User: The target is a NUMOD4 domain-containing protein from Chryseobacterium, possibly just one domain of it: MYQPTIKDTLSTNIESFPGEIWSDIPGYKDRYMISNYSRVKSIIYERSGKVNIIKKSYSSGKYKVTLICKRGKRKNPLCGRLCATVFLRPPEENEVVRYLDGNCRFDVVSNLRWTSKKDSTKEAFANRRFPANHGTGDLNGMAKLSPSKVLEIRKSFGEGIKQKDLASQYGVAQVSIQKIVSGKTWKNIN
The starting minibinder is: SRLEELIEEMKEEYKEDIEAFLKEGISPIIAYNQALLIFLIERGVSQKDRHEASDLIIKIVRRQQ

Structure prediction before any mutation:
């Protein structure tokens, strides 16, 4: 069995991946199909020999696709929401897609489930910085750092190690490294 | 139940694939759900039953953590 990757879900290669299954999109019969990889293909010009995978657009942290109905009206649905609708079930009122691994870029059906907006908000809030935990040095990225690690970061930066590499090495966002090396954060340590 | 029987049949049919996924470091929830949803779609299982089976396998996997 083949395990899909994010790279696969972004591919515009017309050939199907192993285990990729195509289905009609409700309201777009004879125009668009979607796969369990959340890939959308246009079949509008199939009689002319033209079938192509629509390139996803990245907006607000998630992938979207542009669909055009017969009368020319455009919609830009979330790829993951379309995929869950077709391959799992239609949403109930106020449901949104939860990405089981927390990565909204991985919109294969095996990573998707329906969740309520209230539960989605509770999970996001519980998994993010809390007001009580949003103090200096105890935030998600900053909580991974210590005075000694901050000093190591500053030394390594002075030796020519790139901010991108330091972010990866210490498991923090690159902007956190930028603030550390510029002195915007952790000002009172040597 | 019918869904539990399908899940056990899926686990036996895809046992080696799931074990390989786990050895590669793929999350157990993703590995089982990937195999389950392919198995059910190939057998023409309804959307309602696919969704219910996916919820069940997620609960089973989380309980074993």
């Amino acid at each position: 069995m083949y395990q899909p990757t994010i790279k696969d879900t972004l591919s515009t290669n017309i050939e199907s991946f192993p285990g990729e299954i195509w289905s009609d999109i409700p309201g777009y019969k004879d125009r668009y199909m979607i796969s369990n990889y959340s890939r959308v293909k246009s079949i509008i010009y199939e009689r002319s020999g033209k079938v192509n995978i629509i390139k996803k657009s990245y907006s607000s942290g998630k992938y979207k696709v542009t669909l055009i109905c017969k009368r020319g009206k455009r919609k830009n649905p979330l790829c993951g929401r379309l995929c869950a609708t077709v391959f799992l079930r239609p949403p109930e009122e106020n449901e949104v897609v939860r990405y089981l691994d927390g990565n909204c870029r991985f919109d294969v059906v095996s990573n998707l489930r329906w969740t309520s907006k209230k539960d989605s908000t509770k999970e996001a809030f519980a998994n993010r910085r809390f007001p009580a935990n949003h103090g200096t040095g105890d935030l998600n990225g900053m909580a991974k750092l210590s005075p000694s690690k901050v000093l190591e970061i500053r030394k390594s930066f002075g030796e020519g190690i790139k901010q991108k590499d330091l972010a990866s090495q210490y498991g923090v966002a690159q902007v956190s490294i930028q603030k550390i090396v510029s002195g915007k954060t952790w000002k009172n340590i040597n | 139940s019918r869904l539990e029987e399908l899940i056990e049949e899926m686990k036996e049919e895809y046992k080696e694939d799931i074990e390989a996924f786990l050895k590669e470091g793929i999350s157990p929830i993703i590995a089982y759900n990937q195999a389950l949803l392919i198995f059910l779609i190939e057998r023409g299982v309804s959307q309602k039953d696919r969704h219910e089976a996916s919820d069940l396998i997620i609960k089973i996997v989380r309980r074993q953590q």
How does it sit?

Expert: All structures and binding outcomes here are computed, not measured. The binder has three helices. The first lies against the target's N-terminus, Met1 to Gln3. The second also touches Met1 and reaches across to the target's Leu88 and Val109 to Asn111. The third runs along target residues Thr85 to Arg89 and pairs binder Asp55 with target Arg113. Each round is compared with the incumbent, the best design so far.

User: The first round is A35T. Binder Ala35, in helix 2, packs against target Met1. Is the variant predicted to bind more strongly?

Expert: No, it's predicted to be far weaker, so the starting design stays. Thr35 still touches Met1, and the contacts alone don't explain the loss. A branched, polar side chain may fit poorly where a methyl group sat.

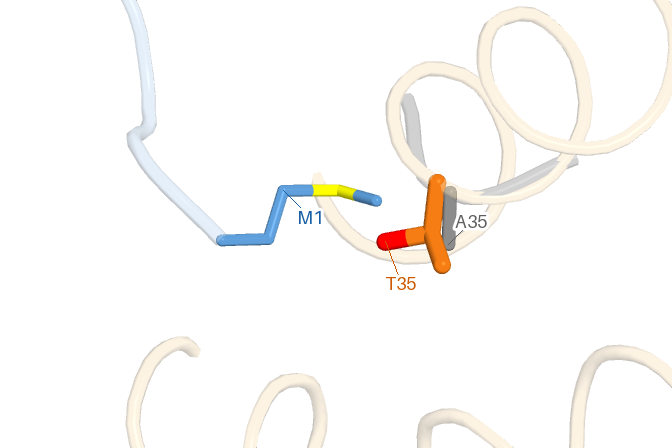
A35T beside target Met1, with the old side chain gray, the new one orange and target residues blue. In every panel, a dashed line is a polar contact in that particular model; the text follows the consensus of the predictions, so the two can differ.

User: Next is K23E+I30L+H51Y. Lys23 has no lasting target contact, Ile30 touches target Asn111, and His51, in helix 3, packs against and hydrogen-bonds to target Arg89. Predicted gain, loss or no change?

Expert: A predicted gain, and all three mutations enter the incumbent. Tyr51 spreads over the target's Leu88, Arg89, Arg113 and Trp114, hydrogen-bonding to Arg113 and the Trp114 backbone. Binder Ser54 also gains a hydrogen bond to Arg113. Glu23 makes no contact and Leu30 keeps Asn111, so the larger ring and its hydroxyl are the likeliest cause, though they aren't tested alone.

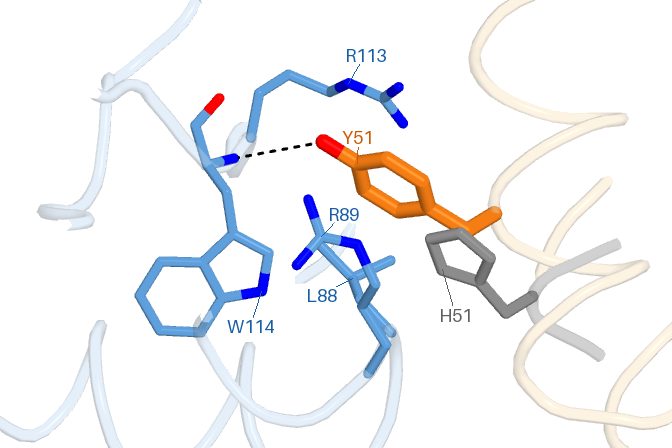
H51Y with target Leu88, Arg89, Arg113 and Trp114.

User: Assume Y14K+Q34F+L37F is introduced. Tyr14 rests on target Met1, Gln34 touches target Pro4 and hydrogen-bonds to Ser110, and Leu37 meets target Leu88 and Val109. Is binding predicted to drop?

Expert: Yes, it's predicted to drop sharply, and the incumbent stands. No reliable binding arrangement emerges. Two bulky rings may crowd the face of helix 2 while lysine removes aromatic cover from Met1, but these effects can't be separated.

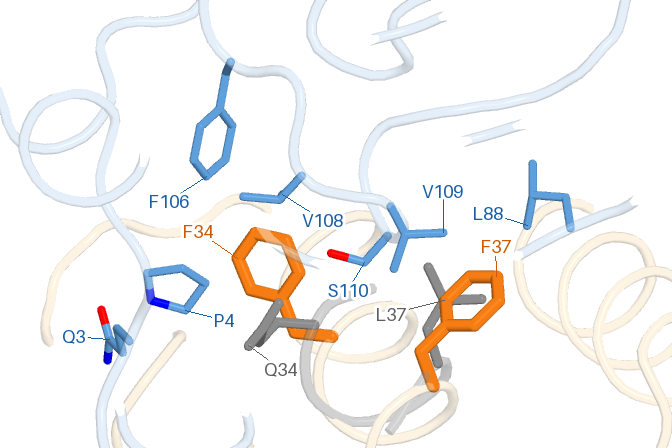
Q34F and L37F near target Pro4, Leu88, Val109 and Ser110.

User: Lys11, in helix 1, has no persistent contact with the target. Which direction does predicted binding move with K11V?

Expert: It stays about flat, so Lys11 is kept. The modelled binder shifts position, but Val11 doesn't engage the target either, which probably explains the indifference.

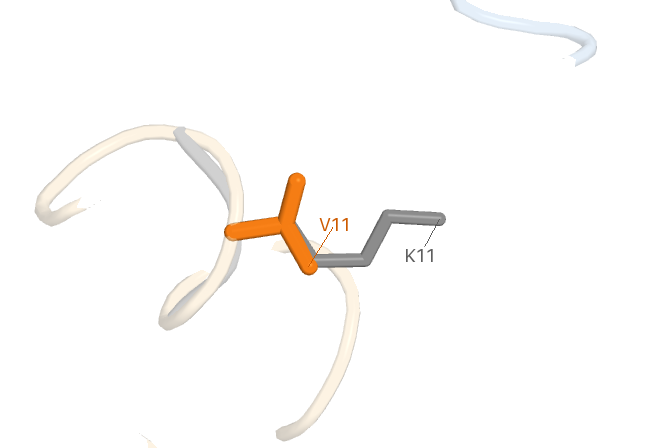
K11V, with the old binder overlaid on the new pose and no target residue near enough to draw.

User: Asn33 sits against target Ser110 and hydrogen-bonds to its backbone, while Tyr51 packs and hydrogen-bonds around target Arg113 and Trp114. Is N33Q+Y51F a stronger binder in the predictions?

Expert: No, it's predicted to be much weaker and is set aside. The binder can't be placed with confidence. Phenylalanine lacks tyrosine's hydroxyl, and glutamine's extra carbon may carry the amide past its partner. Either could disrupt the hydrogen bonding.

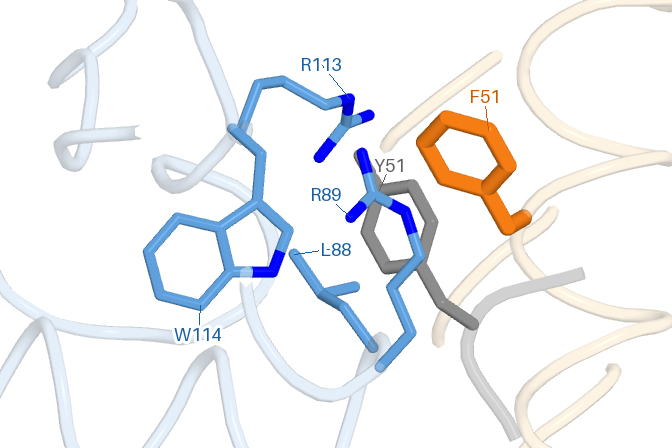
Y51F with target Leu88, Arg89, Arg113 and Trp114.

User: Arg63, near the end of helix 3, has no regular partner on the target. Gain, loss or no change expected from R63K?

Expert: Essentially no predicted change, and Arg63 stays. Lysine preserves the positive charge and likewise finds no partner, so the interface has little reason to respond.

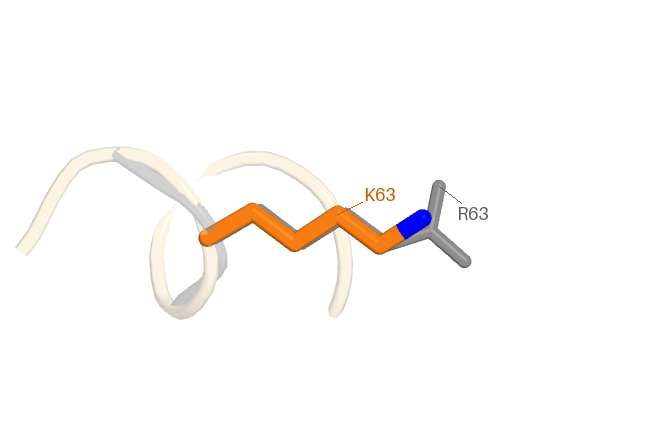
R63K, with the old binder overlaid on the new pose and no target residue in range.

User: Ile38, in helix 2, touches target Met1 and Gly19. With I38V, is binding predicted to drop?

Expert: No, it's predicted to rise, and Val38 joins the incumbent. Valine keeps Met1 and lets go of Gly19, while binder Leu37 adds contact with target Ser110. Trimming one methyl group may let the helix settle more closely while keeping a nonpolar surface against Met1.

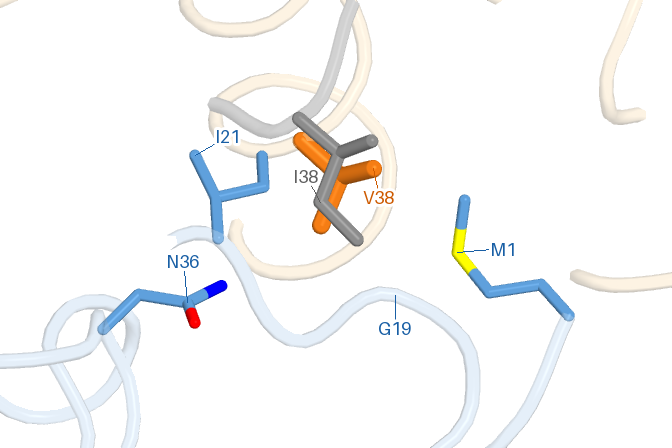
I38V with target Met1, Gly19, Ile21 and Asn36.

User: Leu30, early in helix 2, lies against target Asn111. Which way does computed binding move with L30M?

Expert: Hardly anywhere, so Leu30 remains. Met30 reaches the target's Phe106 and Ser110 as well as Asn111, but added contact needn't bring a benefit. The cost of ordering a flexible side chain may offset it.

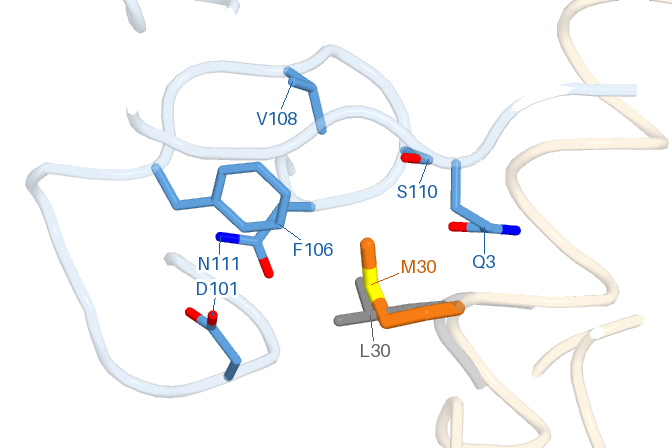
L30M near target Phe106, Ser110 and Asn111.

User: Asp17, in helix 1, touches target Met1 and hydrogen-bonds to its backbone. Gln34 contacts target Pro4 and Ser110. Is D17V+Q34T predicted to be stronger?

Expert: No, far weaker by the prediction, and neither mutation is kept. Val17 touches Met1 but can't make the side-chain hydrogen bond. Thr34 hydrogen-bonds to target Gln3 and Ser110 but leaves Pro4, and binder Ala35 loses Met1. A looser hold on the target's N-terminus is a plausible cause, with either mutation contributing.

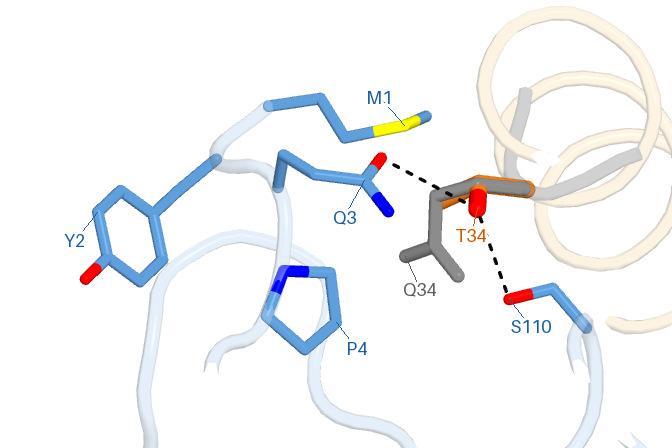
Q34T with target Met1, Gln3, Pro4 and Ser110.

User: Now Q34D+A35G+R50I. Gln34 spans target Pro4 and Ser110, Ala35 touches target Met1, and Arg50 hydrogen-bonds to the backbone of target Phe87. Predicted gain, loss or no change?

Expert: A large predicted loss, leaving the incumbent in place. No dependable pose appears. Aspartate shortens the reach and adds charge, glycine removes a methyl and can loosen a helix, and isoleucine can't replace arginine's hydrogen bond. Any of these might be responsible.

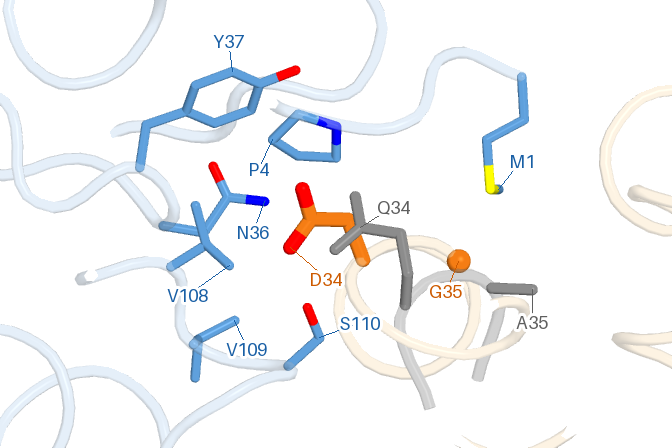
Q34D and A35G near target Met1, Pro4 and Ser110, with the variant overlaid on the earlier pose.

User: Suppose Y14L replaces the helix 1 ring that rests on target Met1. Is binding predicted to drop?

Expert: Yes, it's predicted to drop, so Tyr14 stays. Leu14 still touches Met1, but binder Ala35 no longer does. Methionine often packs well against aromatic rings, and tyrosine's broad face may hold it in position better than leucine does.

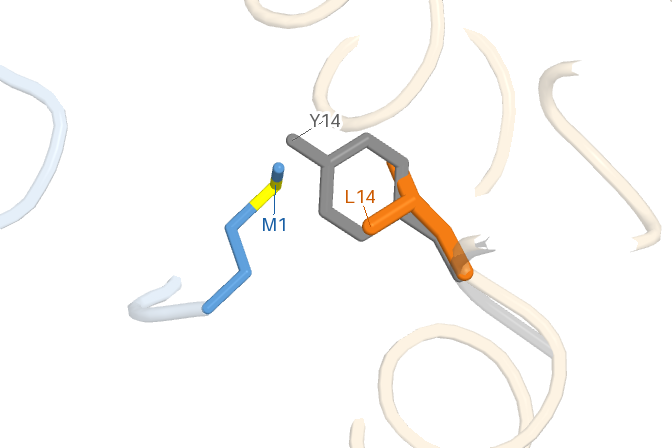
Y14L beside target Met1, with the old binder overlaid on the new pose.

User: Gln34 touches target Pro4 and Ser110, Arg50 bonds to the target's Phe87 backbone, and Tyr51 bonds to its Arg113 and Trp114. Where does predicted binding go with Q34N+R50Q+Y51W?

Expert: Steeply downward, and the incumbent holds. Asn34 trades the Ser110 hydrogen bond for one to the backbone of target Tyr2. Gln50 only grazes Phe87. Trp51 covers the same residues as tyrosine without its hydrogen bonds, and binder Ser54 loses its bond to Arg113. The weakened polar network along helix 3 is a likely cause, though no mutation is isolated.

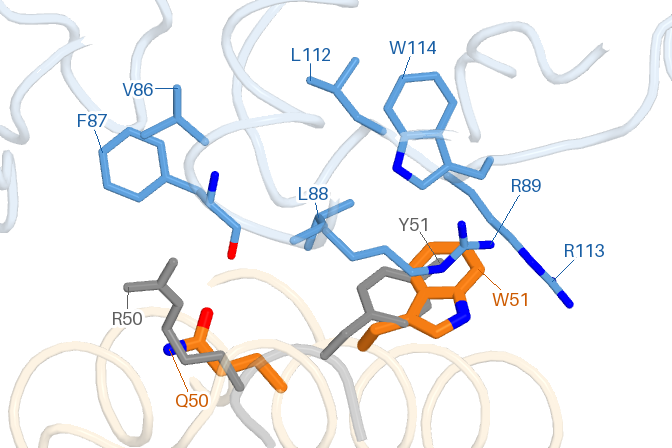
Y51W and R50Q near target Phe87, Leu88, Arg89, Arg113 and Trp114.

User: Asn33 hydrogen-bonds to the target's Ser110 backbone, Ile58 leans on target Arg113, and Arg62 lies near the like-charged target Arg98. Is N33S+I58Y+R62Q predicted to bind more tightly?

Expert: No, it's predicted to bind far more weakly and is discarded. The binder's placement becomes uncertain. Serine may be too short to reach Ser110, or tyrosine too bulky beside Arg113. Any benefit from removing the charge repulsion is hidden.

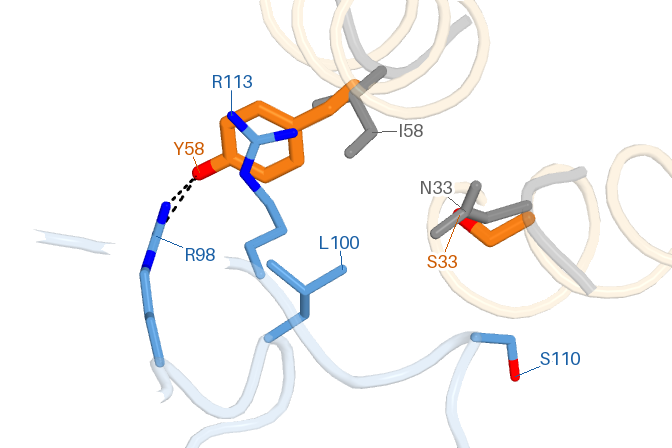
I58Y and N33S near target Arg98, Leu100, Ser110 and Arg113.

User: Lys15 has no stable target contact, and Gln34 touches target Pro4 and hydrogen-bonds to Ser110. Gain, loss or no change predicted from K15R+Q34H?

Expert: A predicted gain, and both mutations enter the incumbent. His34 packs against target Met1, Pro4 and Ser110 and hydrogen-bonds to the Tyr2 backbone. The Ser110 hydrogen bond goes, as does binder Tyr51's earlier bond to target Arg113. Arg15 makes no contact, so histidine is the likelier contributor. Asn34 also reaches Tyr2, in a variant predicted to be weaker, so the ring's added packing on Met1 may matter too.

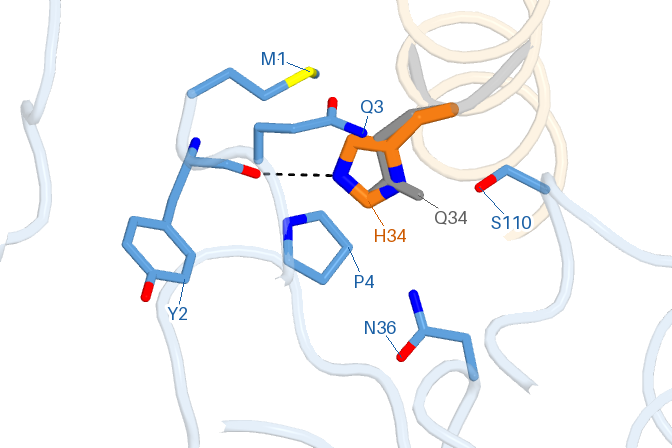
Q34H with target Met1, Tyr2, Pro4 and Ser110, the old binder overlaid on the new pose.

User: Leu37 meets target Leu88, Val109 and Ser110. Gln47 touches target Leu88 and bonds to the Val86 backbone, and Ile58 rests on target Arg113. Is L37M+Q47I+I58D predicted to lower binding?

Expert: Yes, a steep drop is predicted, so none is adopted. There is no trustworthy pose to inspect. Ile47 can't make glutamine's hydrogen bond, and the other mutations alter nonpolar packing. Aspartate might seem a good partner for Arg113, but it doesn't rescue this combination.

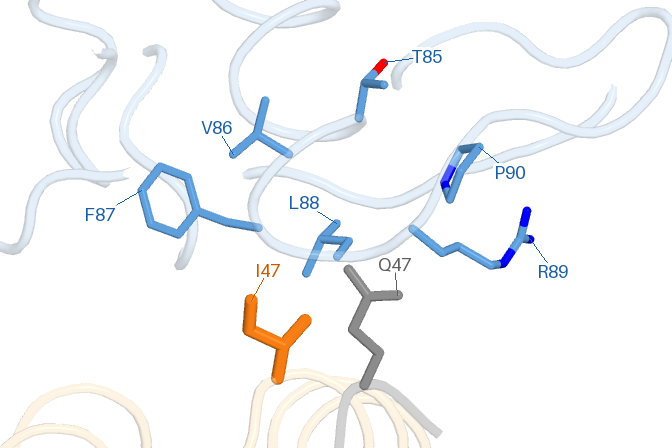
Q47I beside target Thr85, Val86, Phe87, Leu88 and Arg89.

User: Lys59, in helix 3, makes no sustained contact with the target. Which direction does modelled binding take with K59E?

Expert: It stays roughly level, and Lys59 remains. Glu59 finds no partner either, so even a charge reversal seems to matter little here.

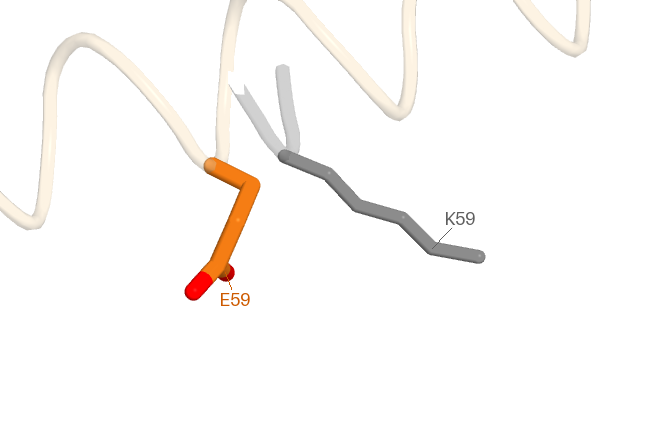
K59E, with no target residue close enough to draw.

User: Ser54, in helix 3, hydrogen-bonds to target Arg113. Is the S54D variant expected to be stronger?

Expert: No, it's predicted to be far weaker, and Ser54 stays. No convincing pose forms. Although aspartate could pair with arginine, it is larger than serine and costly to strip of water. This spot probably has room for a small hydroxyl but not a carboxylate.

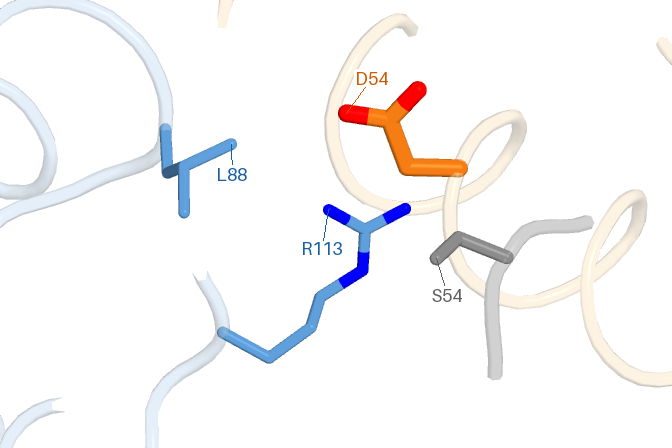
S54D with target Leu88 and Arg113.

User: Asp17 hydrogen-bonds to the backbone of target Met1, and Asp55 forms a salt bridge with target Arg113. Predicted gain, loss or no change from D17I+D55L?

Expert: A predicted loss, so both aspartates stay. Ile17 only packs against Met1, and Leu55 scarcely reaches Arg113. Binder His34 and Ala35 lose Met1, and His34 loses its bond to target Tyr2. Binder Val38 picks up target Ile21, but binder Arg62 now lies near the like-charged Arg113. Losing polar anchors at both ends probably loosens the fit, though their shares are unknown.

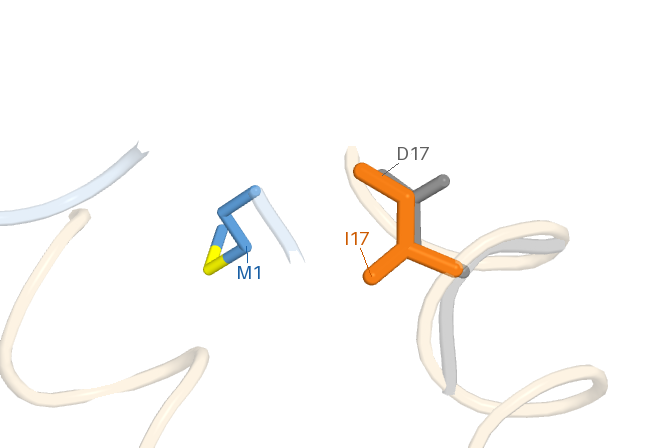
D17I beside target Met1, with the old binder overlaid on the new pose.

User: Which design is best overall?

Expert: The one carrying K15R+K23E+I30L+Q34H+I38V+H51Y. It is predicted to bind far better than the start, with a confidently modelled interface.
Its sequence is: SRLEELIEEMKEEYREDIEAFLEEGISPILAYNHALLVFLIERGVSQKDRYEASDLIIKIVRRQQ

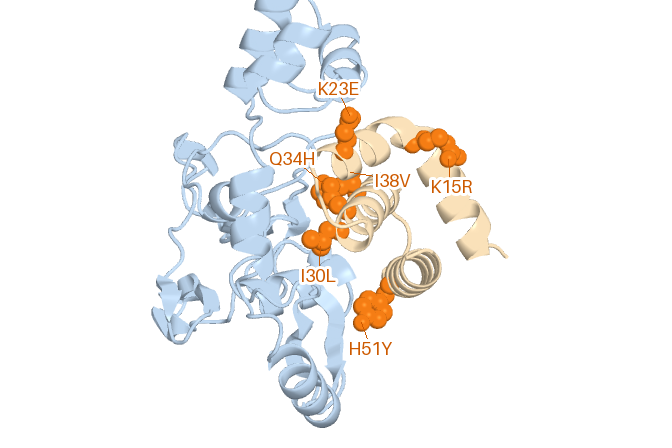
The final complex, with the target pale blue, the binder pale orange and side chains that differ from the start as orange spheres.

User: What does this target want from a binder?

Expert: The predictions favor a close fit around the target's N-terminus. On the binder, that means aromatic Tyr14, hydrogen-bonding Asp17, compact Ala35 and Val38, and His34 bridging toward target Ser110. Binder Phe21 also packs there but is untested. In the middle, the favored design keeps Asn33 on the target's Ser110 backbone and nonpolar Leu37 against its Leu88 and Val109.

Along helix 3, the predictions favor Tyr51 for both packing and hydrogen bonding, with small, neutral Ser54, acidic Asp55 and nonpolar Ile58 around target Arg113. Binder Gln47 and Arg50 supply hydrogen bonds to the target's backbone. Support for many of these comes only from combined mutations.

The clearest things to avoid are threonine at binder position 35, aspartate at 54 and leucine at 14. Combinations that strip away polar anchors are also disfavored, while the swaps tried at binder positions 11, 30, 59 and 63 make little predicted difference.